Student: The target is a DUF1934 domain-containing protein from Erysipelothrix sp. HDW6A: MFNLIITITQKNSDDTTTLTDSHGSILNVDPSYLRILYTEPEGASVVLDVYEDEVSMKRHDTWLTQSVFHKSERTELIVSNEHGIVKFDVDVVSMRREENLLYIKYHLSQNNQHVDELEFECIWEPEE

The starting nanobody, numbered sequentially, is: QVQLVESGGGLVQPGGSLRLSCVASGFPLSVFDVNWFRQAPGKEREFVAGVRARSGSTYYADSVKGRFTVSRDDAKNTVYLQMNSLKPEDTGVYYCKRTLKPLFISLWGQGTQVTVSS

The predicted pose of the binder on its target:
């Protein structure tokens, strides 16, 4: 078990920044694959599966959010709850992985109509 | 360009009415919850009224219930705030805000001034 602080920063198109510190861990099942697990302070659980060319995300709270972020292929982001499902198209603008950082900038659209552009930054470090 | 533009503010006497509009450009407003907020000089921005995406359910701050009505017209990419029986304490800059909470997406408009005075 890894005791890590997972810092998530998200910025949307109006430059509003959301910053969240979470407790989490990392699993490294082989060199080409990294799993980041964390629980947000308000109770949502998140799994990020990081591969060379893509990241998949699953976020559970009262909503279930599932997305794939692929360097070059359009994918989907799906948001669901007891009242229904909403789907978006995802186009990655840029994606970067460093030793302790995952960064994804992506564009969301629906029916070929722009919805928003977001920057997601995930930084992890050992808990003291 | 992705933006929200409020209009319909102005000067009105106590007891009067105004209708504010919040028009979205560059994106489909229908996928978002939309909330109205207001800010009086020297005070914090406070919630006024909101309307949910899809269900269209509305909800109001206690101070405006029975006087204000929020509605959405997704075909026009617009949300309205009908303000009746206006009071001096309703004076402030009114903002609309779109939100999609699971994705932490939000956007504020630039605001429209409402002044209620004799």
């Amino acid at each position: 078990m890894f005791n890590l602080i997972i810092t998530i920063t998200q910025k949307n198109s109006d430059d509003t920044t959301t910053l969240t510190d979470s407790h989490g861990s990392i699993l490294n099942v082989d060199p080409s694959y990294l799993r980041i697990l964390y629980t947000e302070p308000e109770g949502a659980s998140v799994v990020l599966d990081v591969y060379e060319d893509e990241v998949s995300m699953k976020r559970h709270d009262t909503w279930l959010t599932q997305s794939v972020f692929h360097k070059s292929e359009r994918t989907e982001l799906i948001v669901s709850n007891e009242h229904g499902i909403v789907k978006f198209d995802v186009d990655v603008v840029s994606m970067r992985r460093e030793e302790n950082l995952l960064y994804i900038k992506y564009h969301l659209s629906q029916n070929n109509q722009h919805v928003d552009e977001l920057e997601f930054e995930c930084i992890w470090e050992p808990e003291e | 360009q992705v933006q929200l533009v409020e209009s319909g503010g102005g000067l009105v006497q106590p007891g009067g009415s105004l209708r504010l509009s919040c028009v979205a450009s560059g994106f489909p407003l229908s996928v978002f919850d939309v909330n109205w907020f207001r800010q009086a000089p020297g005070k914090e921005r406070e919630f006024v009224a909101g309307v949910r995406a899809r269900s269209g359910s509305t909800y109001y701050a206690d101070s405006v219930k029975g006087r204000f009505t929020v509605s959405r017209d997704d075909a026009k990419n617009t949300v309205y705030l009908q303000m009746n029986s206006l009071k001096p304490e309703d004076t402030g800059v009114y903002y609309c805000k779109r939100t999609l909470k699971p994705l932490f997406i939000s956007l504020w408009g630039q605001g429209t001034q409402v002044t209620v005075s004799s």

Where is the site?

Tutor: Mostly on target strands, with hydrophobic residues such as Val79, Phe88 and Val115, polar ones such as Asn12 and Asp116, and Trp63 in a loop. The starting nanobody has no reliable pose. All structures and binding effects here, however plausible, are only predictions.

Student: Is Ala53Gly/Thr99Glu a gain, a loss or neutral?

Tutor: A predicted loss. Neither the start nor this CDR2 and CDR3 mutant docks convincingly, so contacts cannot explain it.

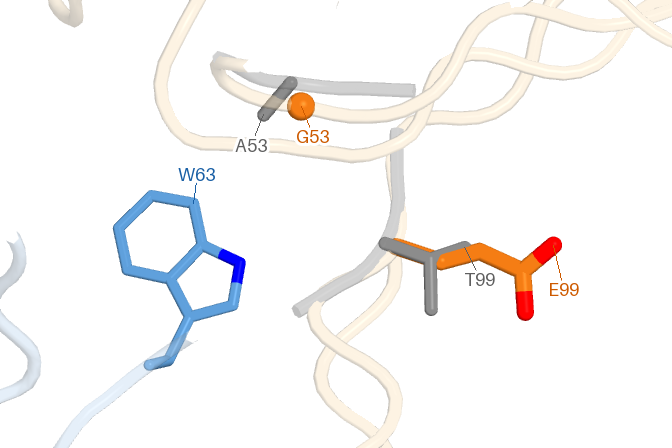
Ala53Gly/Thr99Glu near target Trp63, old binder overlaid on the new pose, with old side chains gray, new ones orange and target residues blue. The close-ups each come from a single predicted structure, whose polar contacts are dashed; some don't hold up in repeat predictions, and the text doesn't count them.

Student: I only want improvements. Does Arg98Lys/Pro102Asp qualify?

Tutor: No, predicted binding goes down. These CDR3 changes leave the pose unresolved, and the cause with it.

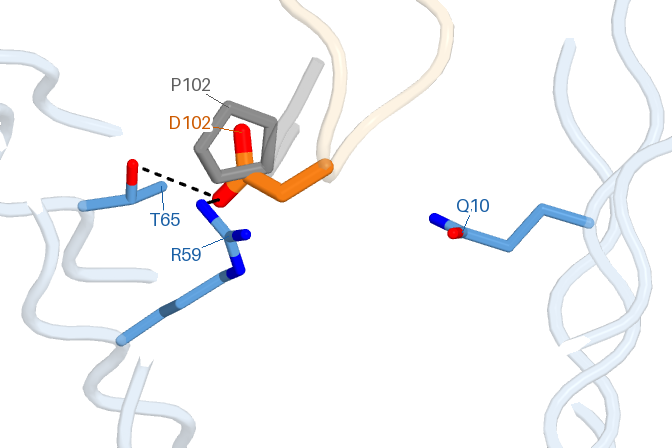
Pro102Asp with target Gln10, Arg59 and Thr65, old binder overlaid on the new pose.

Student: Could Arg54Asn/Thr99Ser weaken the interaction?

Tutor: Unlikely; it is predicted to stay similar, still without a dependable pose. The start remains the working design.

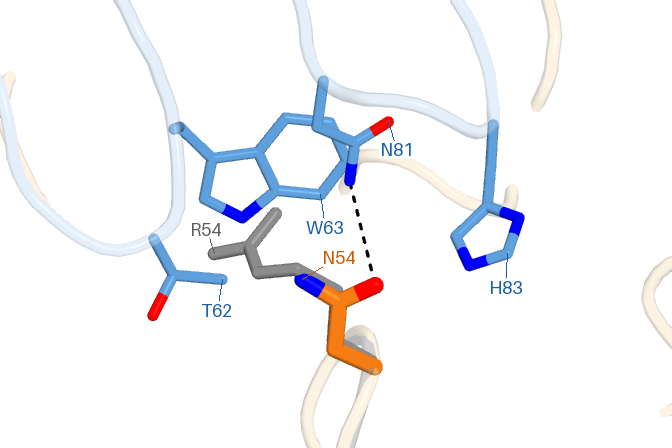
Arg54Asn with target Trp63, Asn81 and His83, old binder overlaid on the new pose.

Student: Would Pro28Leu/Leu100Phe make it worse or better?

Tutor: Better, by prediction, and a credible pose appears. Leu28 in CDR1 rests against target Gln110, and Phe100 in CDR3 against target Val79 and Phe88. An aromatic ring plausibly suits that hydrophobic patch, though either change could be responsible. This becomes the working design.

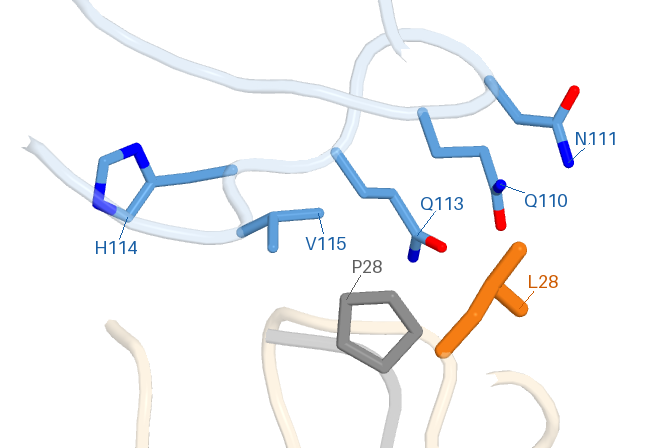
Pro28Leu with target Gln110, Gln113, His114 and Val115.

Student: How would you label Ser106Glu/Leu107Gly?

Tutor: A large predicted gain, so both carry forward. In CDR3, Ser106 only grazes target Asn12, Asp14 and Thr16, whereas Glu106 makes a backbone hydrogen bond to Asn12. Gly107, like the leucine, just brushes target Asp14.

Binder Arg98 trades a hydrogen bond to target Val115 for a salt bridge with Asp14. Binder Leu28 and Val31 gain packing on Val115, while Leu103 leaves target Phe88. Perhaps the loop settles differently.

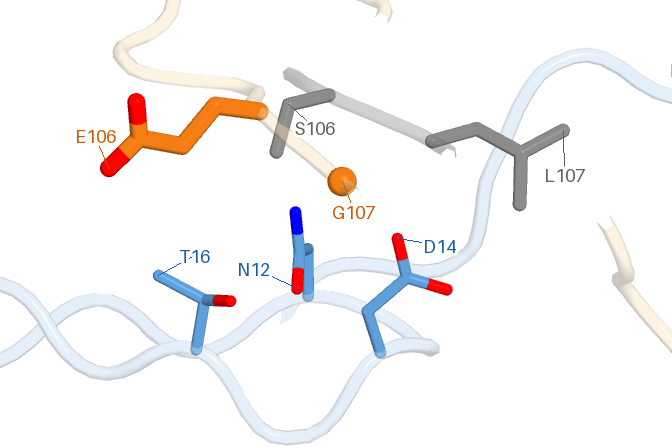
Ser106Glu/Leu107Gly with target Asn12, Asp14 and Thr16.

Student: Does Pro102Ser/Gly107Asn count as an improvement?

Tutor: No, predicted binding falls sharply. Pro102 lies against target Trp63 and Val79; serine keeps only Trp63. Asn107 hydrogen-bonds to target Asn12 and Asp14, but binder Arg98 loses its salt bridge there. The new bonds may not repay that loss or the missing proline ring.

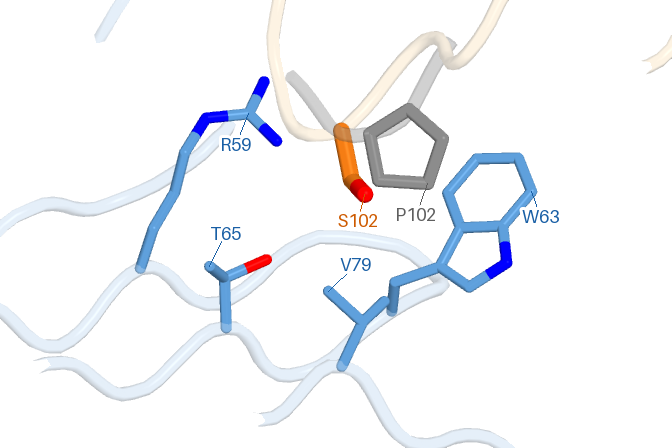
Pro102Ser with target Arg59, Trp63, Thr65 and Val79.

Student: Might Phe32Met/Ile105Val weaken binding?

Tutor: Yes, greatly, the predictions say. Phe32 in CDR1 presses on target Val115, while methionine finds no lasting contact. Ile105 in CDR3 meets target Asp116 and Leu118; valine meets Gln10 and Leu118. The pose shifts, and despite new contacts, binder Leu28 loses its backbone bond with target His114 and Phe100 leaves target Val79. The original shapes probably help seat both loops.

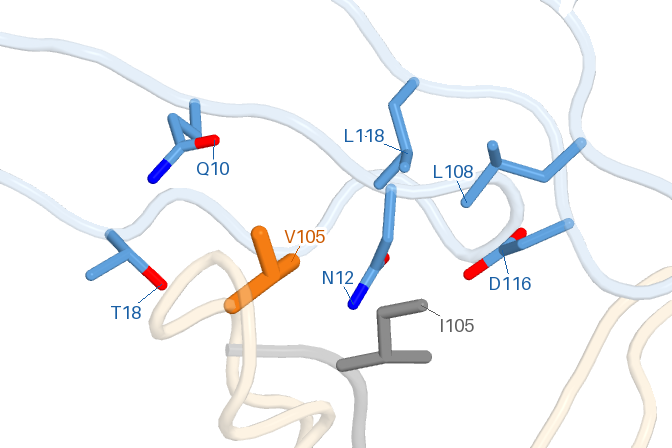
Ile105Val with target Gln10, Asp116 and Leu118.

Student: Would Thr99Glu/Glu106Asn help or hurt?

Tutor: It is expected to help, and becomes the working design. Asn106 keeps the backbone bond to target Asn12 and adds one to Thr16, although binder Leu28 comes off target Val115. Neither residue at 99 steadily touches the target, so any effect there is presumably indirect.

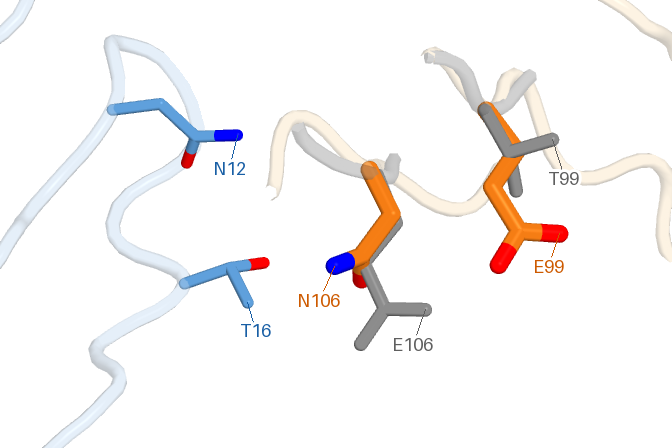
Thr99Glu/Glu106Asn with target Asn12 and Thr16.

Student: Gain, loss or neutral for Ala53Gly/Asn106Glu?

Tutor: A predicted loss, which the contacts don't explain. Glu106 retains both backbone bonds and even packs against target Thr16, and position 53 has no steady target contact either way.

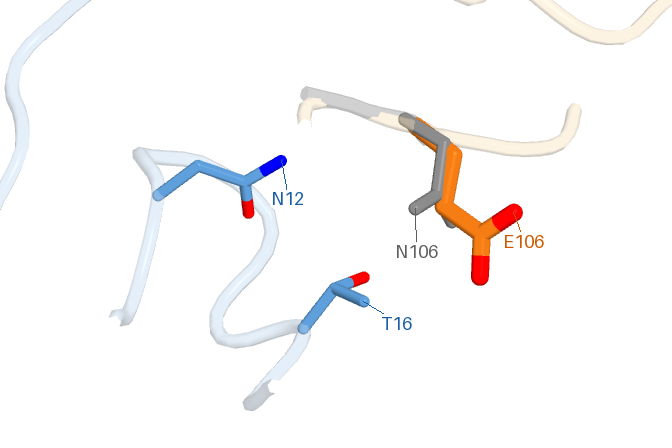
Asn106Glu with target Asn12 and Thr16.

Student: Does Lys101Pro/Asn106Glu qualify as an improvement?

Tutor: No, predicted binding is flat, so the working design stays. Proline leans on target Trp63 as lysine does, suggesting that contact needs no charge. Glu106 bonds only to target Asn12. At target Gln10, binder Leu103 loses a backbone bond and Phe104 gains packing. With a partner change each time, asparagine's advantage at 106 remains uncertain.

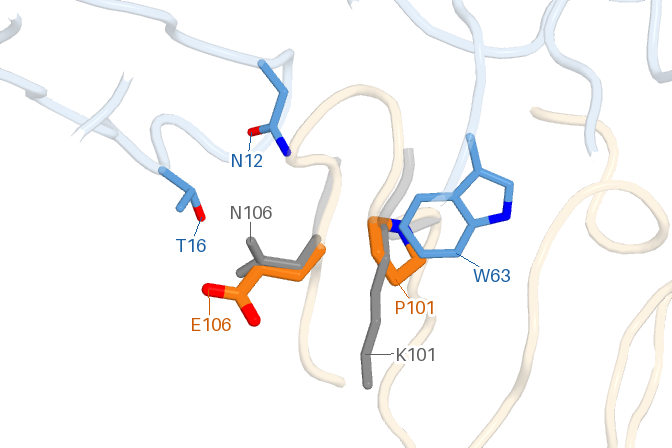
Lys101Pro/Asn106Glu with target Asn12, Thr16 and Trp63.

Student: Could Leu103Val/Ile105Leu weaken the interaction?

Tutor: Yes, a large drop is predicted. Leu103 reaches target Leu77 and Phe88 and makes a backbone bond to Gln10; the shorter valine keeps only Leu77. Leu105 adds target Leu108 to isoleucine's contacts. Binder Lys101 leaves target Trp63, and Phe104 moves from target Arg59 toward Gln10, Lys11 and Asn12. Staying hydrophobic seems insufficient; length and branching probably matter.

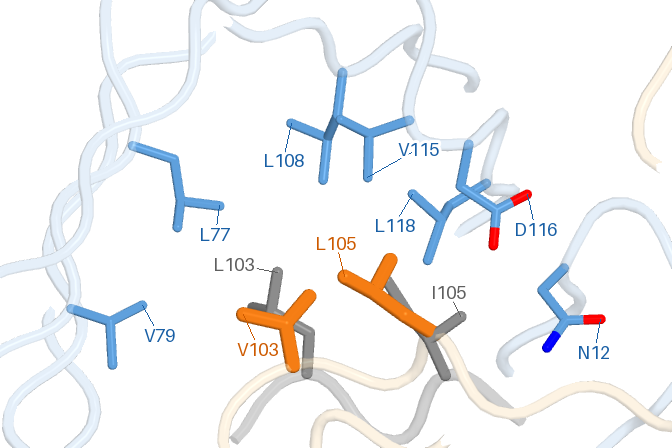
Leu103Val/Ile105Leu with target Leu77, Leu108, Asp116 and Leu118.

Student: Would Gly26Tyr/Leu28Asp be worse or better?

Tutor: Much worse, as modelled. In CDR1, Tyr26 barely reaches the target, much like glycine. Leu28 lies against target Gln113 and pairs backbones with His114; aspartate loses both and only skims Gln110. Binder Val31 and Phe32 also leave target Val115. A charge may be unwelcome beside this hydrophobic cluster, or the loop may need glycine's flexibility.

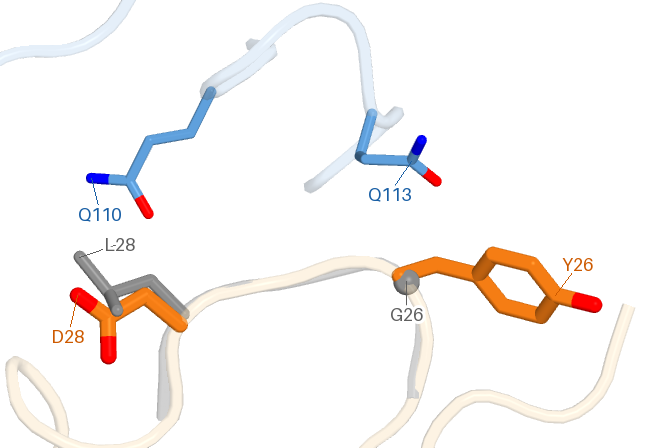
Gly26Tyr/Leu28Asp with target Gln110 and Gln113, old binder overlaid on the new pose.

Student: Which label fits Leu28Asn/Phe104Tyr?

Tutor: A predicted loss. Asn28 keeps leucine's contacts and adds a hydrogen bond to target Gln113. Phe104 rests on target Arg59; tyrosine does too, adding hydrogen bonds to Arg59, Glu40 and, through its backbone, Gln10. However, binder Val31 loses target Val115. Polar groups give up bonds to water when they bind, so these additions may earn little.

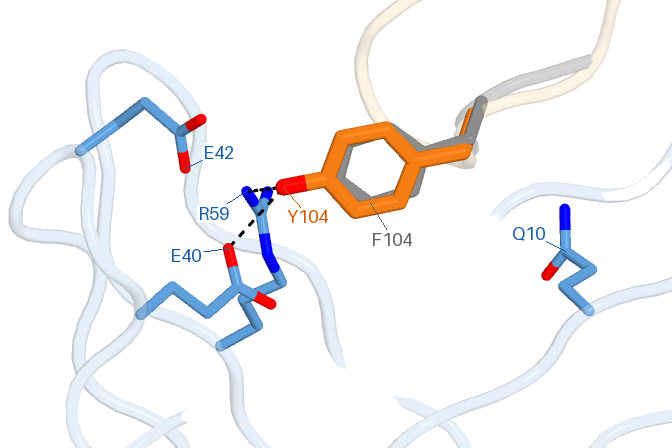
Phe104Tyr with target Gln10, Glu40 and Arg59.

Student: Does Phe27Leu/Arg98Asn improve things?

Tutor: No, predicted binding drops steeply and the pose becomes unreliable. In the working design, Phe27 covers target His114 and Val115, and Arg98 forms a salt bridge with target Asp116. Leucine lacks the ring and asparagine the charge, so either could be the cause.

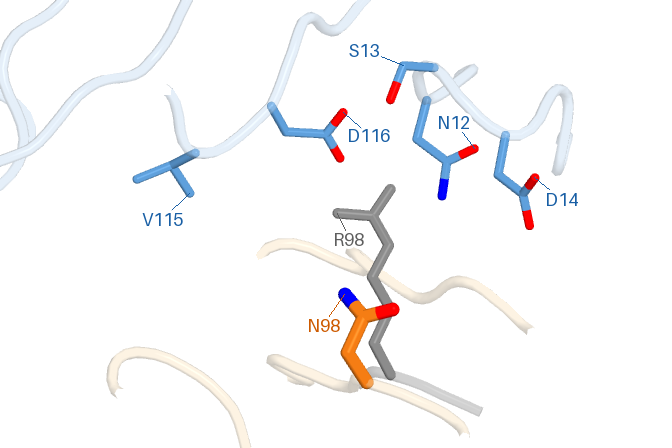
Arg98Asn with target Asp14, Val115 and Asp116.

Student: Might Pro102Phe/Phe104Gly weaken binding?

Tutor: Yes, severely, by prediction, and no trustworthy pose remains. A bulky ring replaces the proline against target Trp63 and Val79, while glycine removes the ring against target Arg59. Both changes also free the backbone, which may unsettle CDR3.

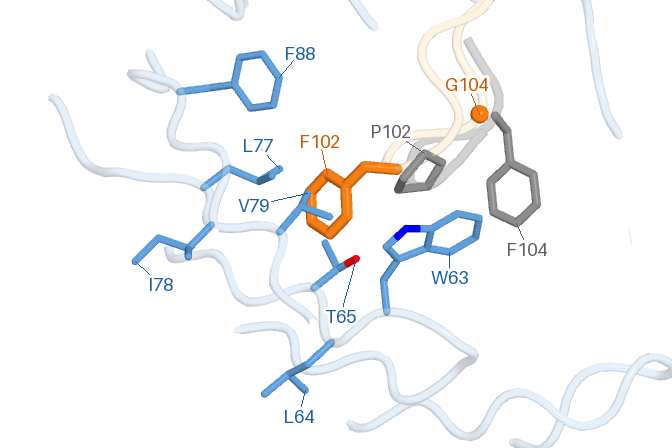
Pro102Phe/Phe104Gly with target Trp63, Leu77, Val79 and Phe88, mutant overlaid on the earlier design's pose.

Student: Which design is best overall?

Tutor: The one carrying Pro28Leu/Thr99Glu/Leu100Phe/Ser106Asn/Leu107Gly, with a confidently modelled interface and far better predicted binding than the start: QVQLVESGGGLVQPGGSLRLSCVASGFLLSVFDVNWFRQAPGKEREFVAGVRARSGSTYYADSVKGRFTVSRDDAKNTVYLQMNSLKPEDTGVYYCKREFKPLFINGWGQGTQVTVSS

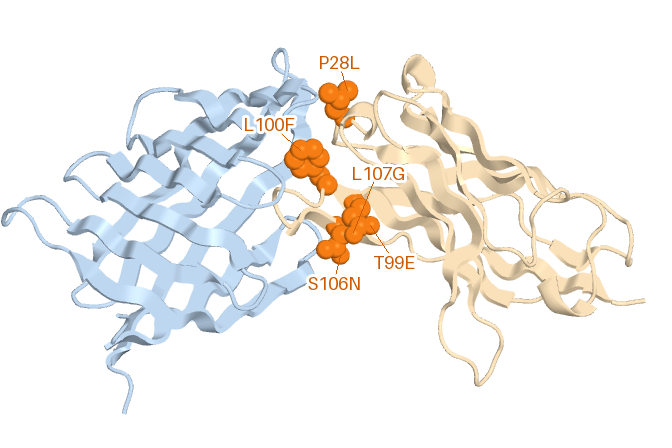
The final complex, target pale blue and binder pale orange, with side chains that differ from the start as orange spheres.

Student: What does this target want from a binder?

Tutor: The predictions favor two largely hydrophobic contact regions, though paired changes leave individual credit uncertain. In CDR1, Phe27, Val31 and Phe32 gather around target Val115, while Leu28 pairs backbones with target His114.

In CDR3, they favor aromatic Phe100 on target Val79 and Phe88, compact Pro102 on Trp63 and Val79, full-length Leu103 on Leu77 and Phe88, aromatic Phe104 on Arg59, and branched Ile105 on Asp116 and Leu118. They also favor positively charged Arg98 facing a target aspartate, backbone bonds from position 106 to target Asn12 and Thr16, and tiny Gly107. Position 101 looks more tolerant.

They disfavor shrinking or reshaping the packing side chains, removing the charge at 98, and trading hydrophobic contact for extra side-chain hydrogen bonds.